A tryptophan on a loop of the target, a MoaD/ThiS family protein from a Chloroflexota bacterium, was the landmark of this site. The starting nanobody gathered framework, CDR1 and CDR3 side chains around its ring, while CDR3 also followed the target's backbone further along the same loop.

Target sequence: MSISLHLYGTIAQHAGGKHIATLTIPLEGTTTVRELLARFSIPPEETGLVFINAVLHDLPGLHLSLDDPVHDGDHVGIFAADYVWPYQYRGGAPMSSKLAAYTQTHDYLRHRPREAQ

Starting nanobody: QVQLVESGGGLVQAGDSLRLACAASGITSSILIMGWFRQAPGKEREYIARIITADGRAYYADSVKGRYTISRDNAKNTAYLQMNSLKPEDTANYYCAAKILFPYGRYVDLETYWGQGTQVTVSS

Modelled complex:
Amino acid sequence: MSISLHLYGTIAQHAGGKHIATLTIPLEGTTTVRELLARFSIPPEETGLVFINAVLHDLPGLHLSLDDPVHDGDHVGIFAADYVWPYQYRGGAPMSSKLAAYTQTHDYLRHRPREAQ
Amino acid sequence: QVQLVESGGGLVQAGDSLRLACAASGITSSILIMGWFRQAPGKEREYIARIITADGRAYYADSVKGRYTISRDNAKNTAYLQMNSLKPEDTANYYCAAKILFPYGRYVDLETYWGQGTQVTVSS
Repeated sequence: MSISLHLYGTIAQHAGGKHIATLTIPLEGTTTVRELLARFSIPPEETGLVFINAVLHDLPGLHLSLDDPVHDGDHVGIFAADYVWPYQYRGGAPMSSKLAAYTQTHDYLRHRPREAQ
Repeated sequence: QVQLVESGGGLVQAGDSLRLACAASGITSSILIMGWFRQAPGKEREYIARIITADGRAYYADSVKGRYTISRDNAKNTAYLQMNSLKPEDTANYYCAAKILFPYGRYVDLETYWGQGTQVTVSS
């Protein structure tokens, strides 16, 4: 059992990268995002965006994904909290159900219709 | 429609303080992070400071640590940069940036917006 783990920004230094680290990680039983971070001694407060299989699970400062499970064959991307400046998503990234619900129920994460042109 | 407008730049003497403001307008969505960058003539744009909206954590470049403070007024969608003990080498054009989240249903876009800059000149 294994996953593909991709670390971006300063947190990559915990895994020997400068700004990017890409690793194949063996899994032994059930693993969560929290447990992956602990494996590399990455404090959760240093993380921001989290993607699992191209689905967005977390945003900077929220830390909603920590108890989300990862499974065999997953592609997991974890960004340093502030490593968002060079990346843009304009084709729409899917969100996890938990994150999507969060963005609908919190005022500072209000929706703007894309076709309102 | 989204605009970032910097203000508070000017000409000051070494040792003086300035407070920059970056006001975001035209926003119907969340700002995840606001930050400040600067660019001196003939140099690459340099990161200075940033603040994360959700938890208020602030981060600083080593070159300005202890002299600059970033803060944010979430109600006004405005970030502030307090610059103390200014030196001639702080002379630069100062830019605000924001990373903005645009959710729609189960999907989201993430976009970066930049201001046009405000000039800070520090004379000896």

That tryptophan is Trp85. Numbering runs sequentially along each chain, with no antibody scheme, and every swap was made in the binder. All structures and binding effects here came from computation, not measurement.

## Step 1: positions 30, 52 and 101

Methionine went in place of Ser30 (CDR1), leucine in place of Ile52 (CDR2) and tyrosine in place of Leu101 (CDR3). On the target, Ser30 had touched Tyr108 and Leu109, Ile52 had touched Pro60 and Ala81, and Leu101 had met Leu59. Once these swaps were introduced, the predicted interaction weakened.

Tyr101 reached further, to the target's Met95 and Thr103, but Met30 lost Tyr108 and Leu52 lost Ala81. The added bulk may have displaced neighbours, since the binder's Ile33 and Pro103 also lost contacts.

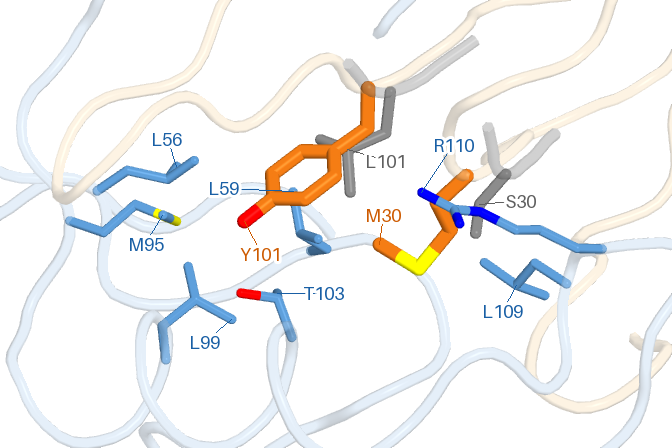
Tyrosine in place of Leu101 and methionine in place of Ser30 near the target's Leu59, Met95 and Leu109, with old side chains gray, new ones orange and target residues blue. These views use one predicted model apiece and draw its polar contacts as dashes; the description keeps to bonds found in a majority of the models.

## Step 2: positions 99 and 110

CDR3 received arginine in place of Lys99 and isoleucine in place of Leu110. Lys99 had hydrogen-bonded to the backbone of the target's Val84 and Tyr87, and Leu110 had rested against its Leu49 and Tyr89. With both swaps present, the binder's modelled hold loosened.

Arg99 stayed beside Val84 and Trp85 without the hydrogen bonds. Ile110 kept a backbone bond to Tyr89 but shifted its packing from that residue to Trp85. Either loss could have mattered.

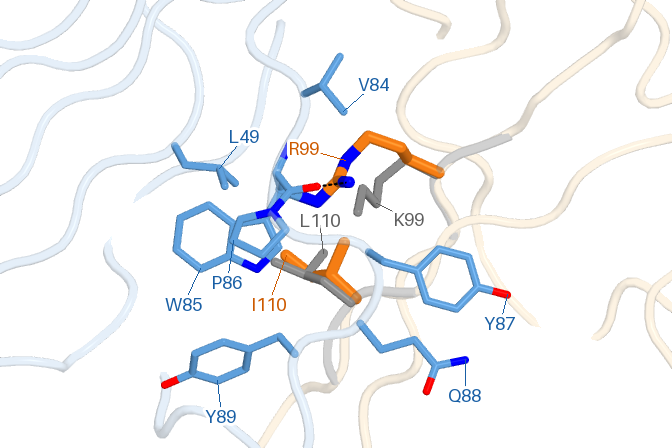
Arginine in place of Lys99 and isoleucine in place of Leu110, with the target's Leu49, Val84, Trp85 and Tyr89.

## Step 3: positions 104 and 107

Phenylalanine went in place of Tyr104 and leucine in place of Tyr107. Both CDR3 tyrosines had touched the target's Gly92, and Tyr107 also covered Ala93 and Pro94. This variant was predicted to be about as able to bind, and the starting design remained the running best.

Both new residues kept Gly92, though Leu107 lost Ala93. Neither hydroxyl seemed essential here.

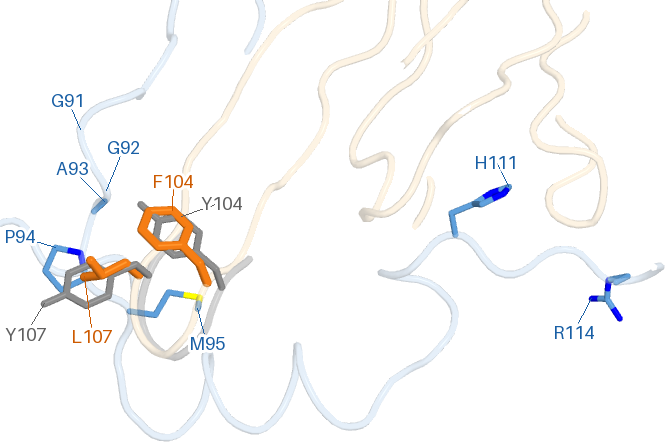
Phenylalanine in place of Tyr104 and leucine in place of Tyr107, beside the target's Gly92, Ala93 and Pro94.

## Step 4: positions 99 and 107

Phenylalanine was tried in place of Lys99, which lay against the target's Val84 and Trp85, with arginine in place of Tyr107, which lay along Gly92 to Pro94. The prediction classed the pair as affinity-enhancing, and it became the running best.

Phe99 gave up lysine's hydrogen bonds but met the target's Leu49 and Val84, nonpolar partners that plausibly suited a ring better than a charge. Arg107 added a hydrogen bond to the Gly92 backbone. Their separate contributions remained unknown.

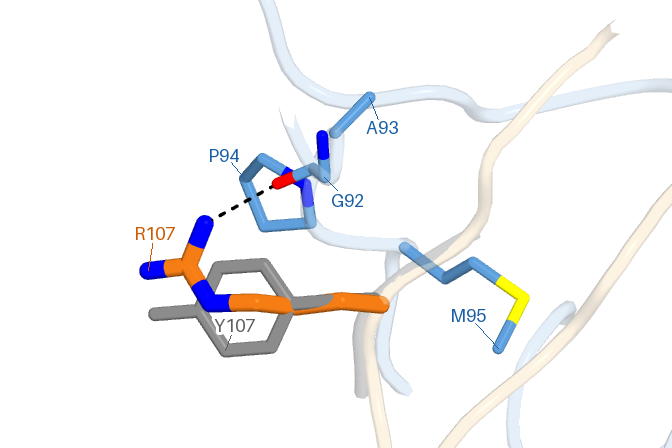
Arginine in place of Tyr107, alongside the target's Gly92, Ala93 and Pro94.

## Step 5: positions 50, 54 and 99

CDR2 took asparagine in place of Arg50 and leucine in place of Ala54, while CDR3 took tryptophan in place of Phe99. On the target, Arg50 had touched Asp82 and Trp85, Ala54 only Gly61, and Phe99 Leu49 and Val84. The bottom line was improved predicted binding, and all three swaps were carried forward.

Trp99 spanned the target's Leu49, Pro60, Val84 and Trp85 and restored backbone hydrogen bonding to Val84 and Tyr87. An indole offers both a broad nonpolar face and a donor, which probably suited this pocket. Leu54 also extended to the target's Leu62 and Tyr108, while Asn50 kept Trp85.

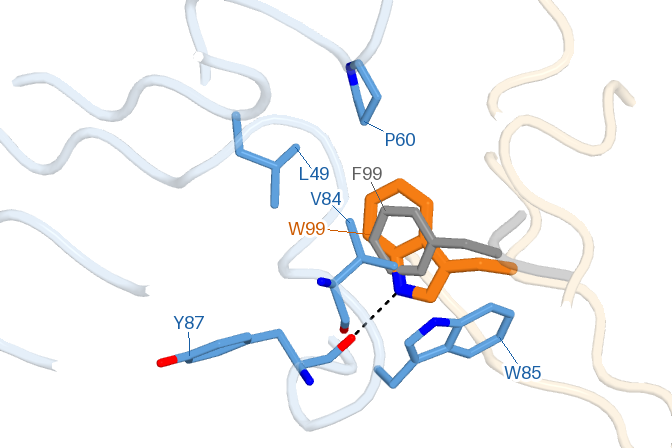
Tryptophan in place of Phe99, among the target's Leu49, Pro60, Val84 and Trp85.

## Step 6: positions 35, 54 and 98

Phenylalanine went in place of Gly35 (CDR1), methionine in place of Leu54 and isoleucine in place of Ala98 (CDR3). Gly35 and Ala98 had only grazed the target's Trp85, and Leu54 had covered Gly61, Leu62 and Tyr108. With these introduced, the computed interaction weakened.

Phe35 reached the target's Val84 and Met54 added Leu59, but Ile98 found no lasting partner. The binder's Ile33, Asn50 and Ala97 all lost Trp85, suggesting that its space had been crowded.

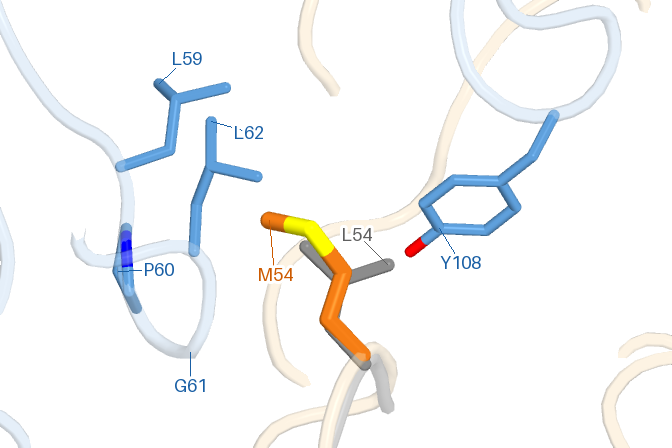
Methionine in place of Leu54, near the target's Leu59, Gly61, Leu62 and Tyr108.

## Step 7: positions 30 and 52

Asparagine went in place of Ser30, by now hydrogen-bonded to the backbone of the target's Tyr108 and Leu109. Valine went in place of Ile52, which touched Pro60 and Ala81. Provided both were present, the modelled hold tightened, giving a new running best.

Asn30 lay against both Tyr108 and Leu109 and kept the bond to Leu109. Val52 touched only Pro60, but the binder's Ile33 picked up the target's Ala81, Ile27 gained Leu109 and Tyr47 gained Trp85. The smaller valine may have let its neighbours settle closer.

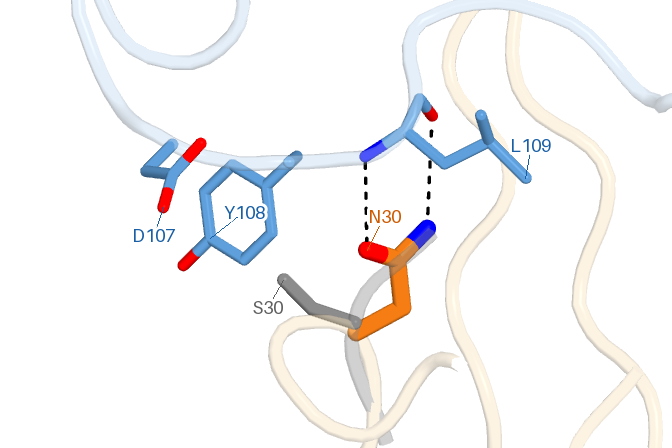
Asparagine in place of Ser30, beside the target's Asp107, Tyr108 and Leu109.

## Step 8: positions 32, 59 and 101

The swaps were aspartate in place of Leu32 (CDR1), glutamine in place of Tyr59 (CDR2) and isoleucine in place of Leu101. Both leucines had touched the target's Leu59, and the tyrosine its Ala81 and Asp82. The variant was predicted to be less able to bind.

Asp32 left Leu59, as might be expected of a charge beside a hydrocarbon. Ile101 kept Leu59 but lost the target's Tyr108, and Gln59 traded packing for a bond to the Asp82 backbone.

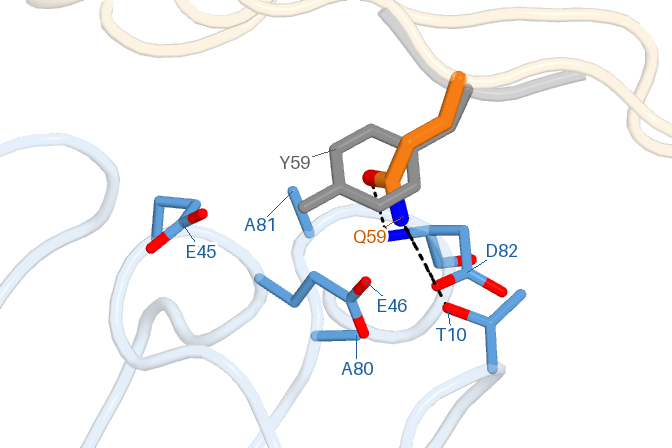
Glutamine in place of Tyr59, near the target's Glu45, Ala81 and Asp82.

## Step 9: positions 54 and 109

Phenylalanine went in place of Leu54, which touched the target's Gly61 and Leu62, and tyrosine in place of Asp109 (CDR3). That aspartate had formed a salt bridge with the target's Arg112 and a hydrogen bond to its Gly92 backbone. The pair was computed to be strongly affinity-reducing.

Phe54 touched more of the target, yet Tyr109 made neither polar interaction, and the binder's Asn30 lost its hydrogen bond. Extra surface apparently could not make up for these losses.

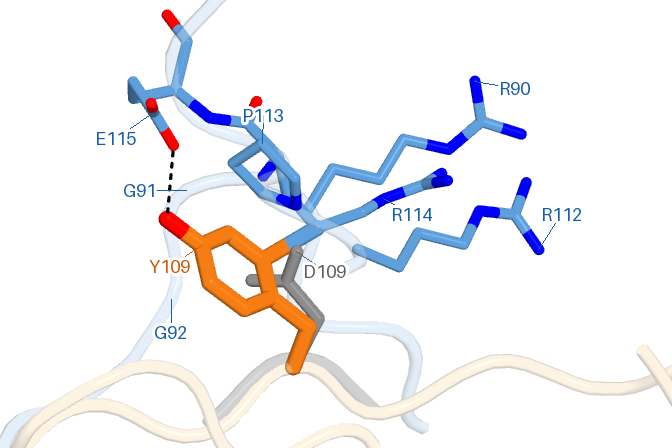
Tyrosine in place of Asp109, near the target's Arg90, Gly92 and Arg112.

## Step 10: positions 104, 107 and 112

CDR3 took glycine in place of Tyr104, lysine in place of Arg107 and histidine in place of Thr112. Tyr104 and Arg107 had been hydrogen-bonded to the target's Gly92, while Thr112 touched Trp85 and bonded to Gln88. The net result was poorer predicted binding.

Gly104 had no stable contact, Lys107 kept its packing without the bond, and His112 moved to the target's Pro86. Preserving the charge at position 107 did not preserve its hydrogen bond, perhaps because lysine is shorter.

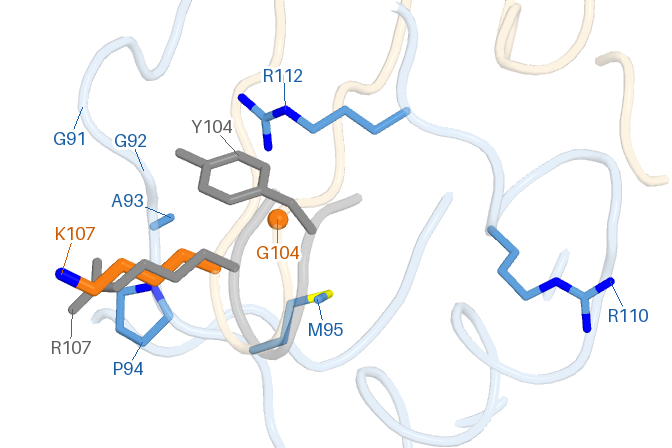
Lysine in place of Arg107 and glycine in place of Tyr104, by the target's Gly92 and Ala93.

## Step 11: positions 55, 57 and 104

Tyrosine went in place of Asp55 and threonine in place of Arg57, both in CDR2, with leucine in place of Tyr104. On the target, Asp55 had touched Gly61, Arg57 had formed a salt bridge with Glu45, and Tyr104 had bonded to Gly92. Once they were introduced, the predicted interaction weakened sharply.

Tyr55 gained a hydrogen bond to the target's Tyr102, but Thr57 lost Glu45 and Leu104 left Gly92. A short, neutral threonine presumably could not replace arginine's reach and charge.

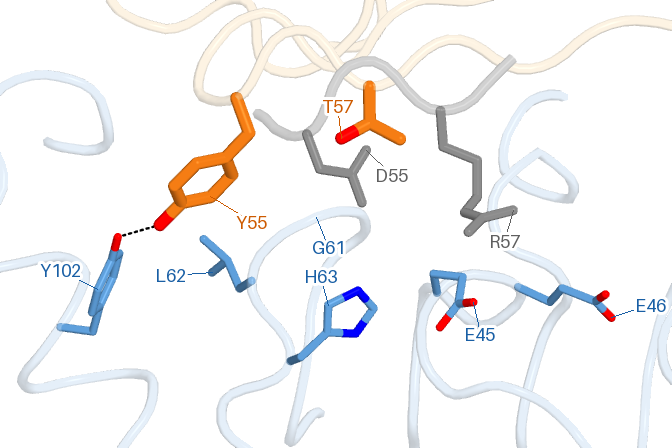
Tyrosine in place of Asp55 and threonine in place of Arg57, near the target's Glu45, Gly61 and Tyr102.

## Step 12: positions 32, 98 and 99

Methionine went in place of Leu32, leucine in place of Ala98 and threonine in place of Trp99. Leu32 had touched the target's Leu59, Ala98 had brushed Trp85, and Trp99 had filled the pocket beside it. With all three present, the modelled hold loosened greatly.

Met32 and Leu98 behaved much like their predecessors, whereas Thr99 kept only the target's Val84. The emptied pocket was the likeliest cause.

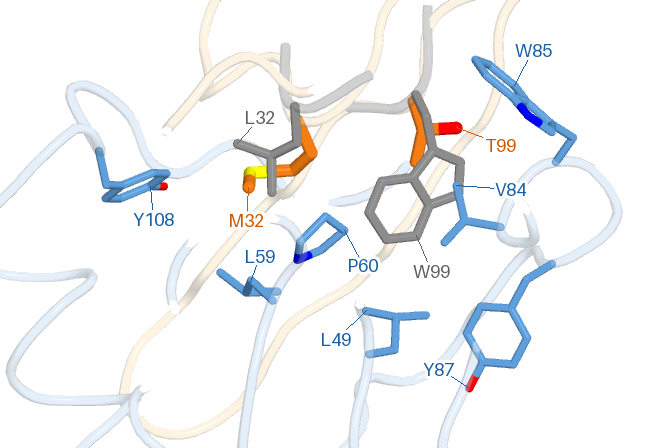
Threonine in place of Trp99 and methionine in place of Leu32, with the target's Leu49, Leu59, Val84 and Trp85.

## Step 13: positions 50, 103 and 110

The swaps were threonine in place of Asn50, glutamine in place of Pro103 (CDR3) and isoleucine in place of Leu110. On the target, Asn50 had hydrogen-bonded to Trp85, Pro103 had touched Thr103 and Tyr108, and Leu110 had lain against Tyr89. This variant was predicted to be far less able to bind.

Thr50 left Trp85 for Asp82, and Gln103 bonded to Thr103 but lost Tyr108. As in step 2, Ile110 kept its backbone bond without packing against Tyr89, hinting that branching next to the backbone fitted poorly.

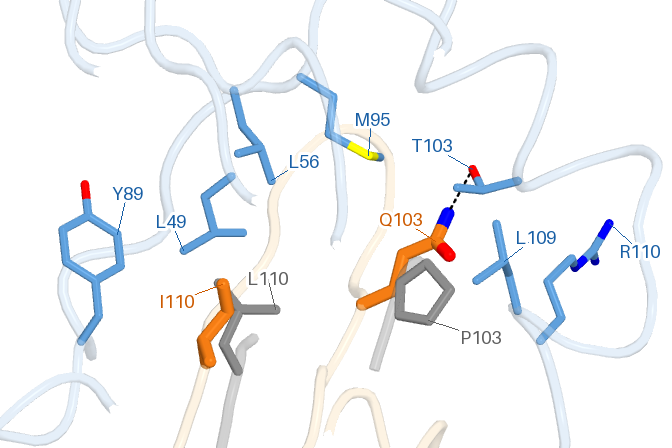
Glutamine in place of Pro103 and isoleucine in place of Leu110, near the target's Leu49, Tyr89, Met95 and Thr103.

## Step 14: positions 30, 97 and 104

Serine returned in place of Asn30, and aspartate went in place of both Ala97 (CDR3) and Tyr104. On the target, Asn30 had held Tyr108 and Leu109, Ala97 had touched Trp85, and Tyr104 had bonded to Gly92. The set was computed to reduce affinity heavily.

Ser30 still bonded to the target's backbone, but neither aspartate found a lasting partner. Burying a charge beside Trp85 was probably costly, and the binder's Ile33 lost that ring too.

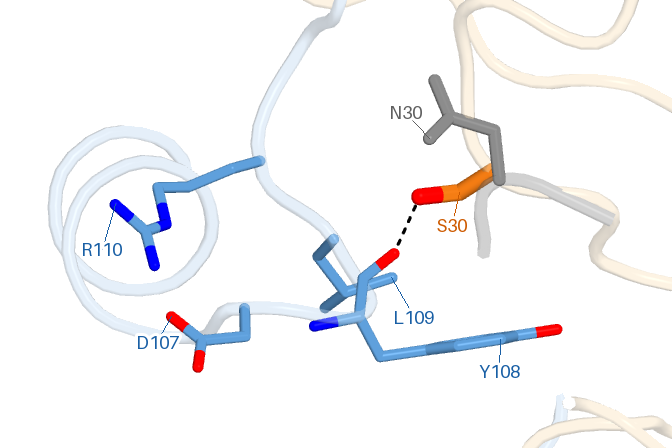
Serine in place of Asn30, beside the target's Tyr108 and Leu109.

## Step 15: positions 52 and 112

Aspartate went in place of Val52, which rested on the target's Pro60, and glycine in place of Thr112, which touched Trp85 and bonded to Gln88. The outcome was much poorer predicted binding.

Both new residues merely skimmed the target. A carboxylate was likely a poor partner for a proline ring, and glycine had no side chain to offer Trp85 or Gln88.

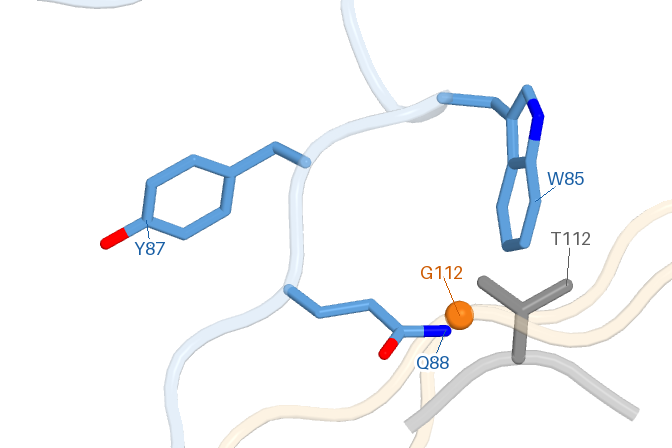
Glycine in place of Thr112, near the target's Trp85, Tyr87 and Gln88.

## Step 16: positions 55 and 112

Threonine went in place of Asp55, next to the target's Gly61, and isoleucine in place of Thr112, next to Trp85 and Gln88. With these introduced, the computed interaction weakened.

Thr55 kept Gly61. Ile112 kept Trp85 and its backbone bond to Gln88 but lacked a hydroxyl for the side-chain bond. That may have mattered, as may the loss of the bond from the binder's Asn50 to Trp85.

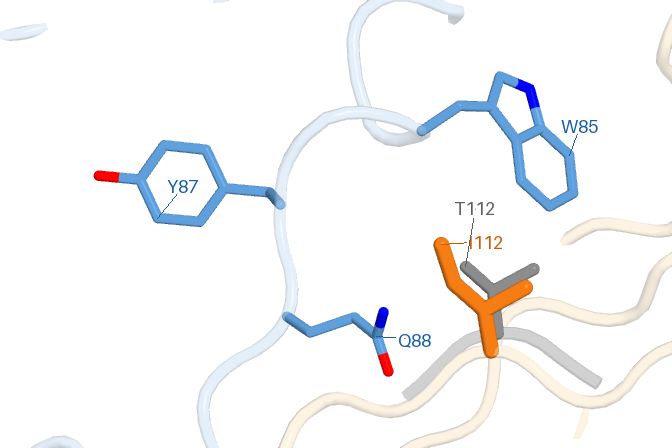
Isoleucine in place of Thr112, beside the target's Trp85 and Gln88.

## Step 17: positions 55 and 103

Threonine in place of Asp55, the neighbour of the target's Gly61, was paired with methionine in place of Pro103, which touched its Thr103 and Tyr108. With both present, the modelled hold loosened.

Thr55 again kept Gly61, so its own contacts explained little. Met103 exchanged the target's Tyr108 for His111, and the binder's Ile27 and Asn30 lost contacts nearby. Proline's rigidity may have helped organise this corner.

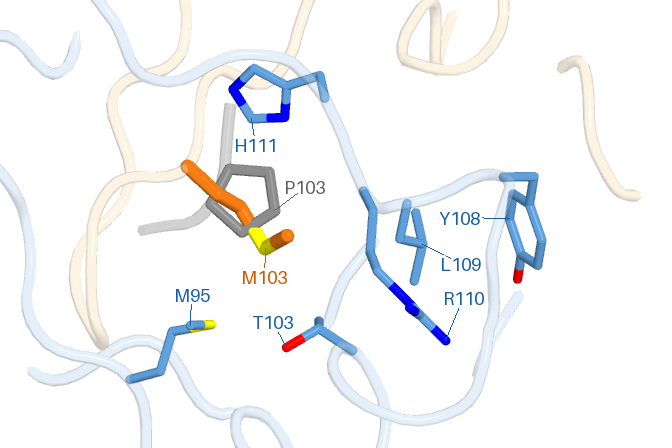
Methionine in place of Pro103, near the target's Thr103, Tyr108 and His111.

## What the target wanted

The design from step 7 was the overall best, with a confidently modelled interface and far better predicted binding than the start. It carried the new residues Asn30, Asn50, Val52, Leu54, Trp99 and Arg107.

Final nanobody: QVQLVESGGGLVQAGDSLRLACAASGITSNILIMGWFRQAPGKEREYIANIVTLDGRAYYADSVKGRYTISRDNAKNTAYLQMNSLKPEDTANYYCAAWILFPYGRRVDLETYWGQGTQVTVSS

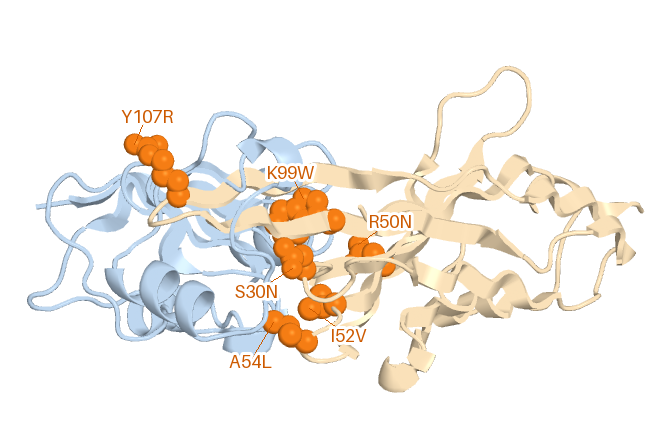
The whole final complex, with the target pale blue, the binder pale orange and the side chains that differ from the start as orange spheres.

Since swaps always came in groups, single-position preferences remain inferences. The predictions favored a large aromatic, ideally tryptophan, at binder position 99 against the target's Leu49, Pro60, Val84 and Trp85. They also favored room for Trp85 among the binder's Ile33, Phe37, Tyr47, Asn50 and Ala97, with positions 35 and 98 kept small. The target's stretch from Leu59 to Leu62 suited the aliphatic Leu32, Val52, Leu54 and Leu101.

Further out, the favored binder paired its CDR3 backbone with the target's Tyr89, Ala93 and Met95, keeping a ring at position 104, proline at 103 and leucine at 110. Its polar anchors were Asn30 to the target's Leu109, Arg57 to Glu45, Arg107 to Gly92, Asp109 to Arg112 and Thr112 to Gln88. The predictions argued against aspartate beside nonpolar patches, crowding around Trp85, and trading these anchors for extra bulk.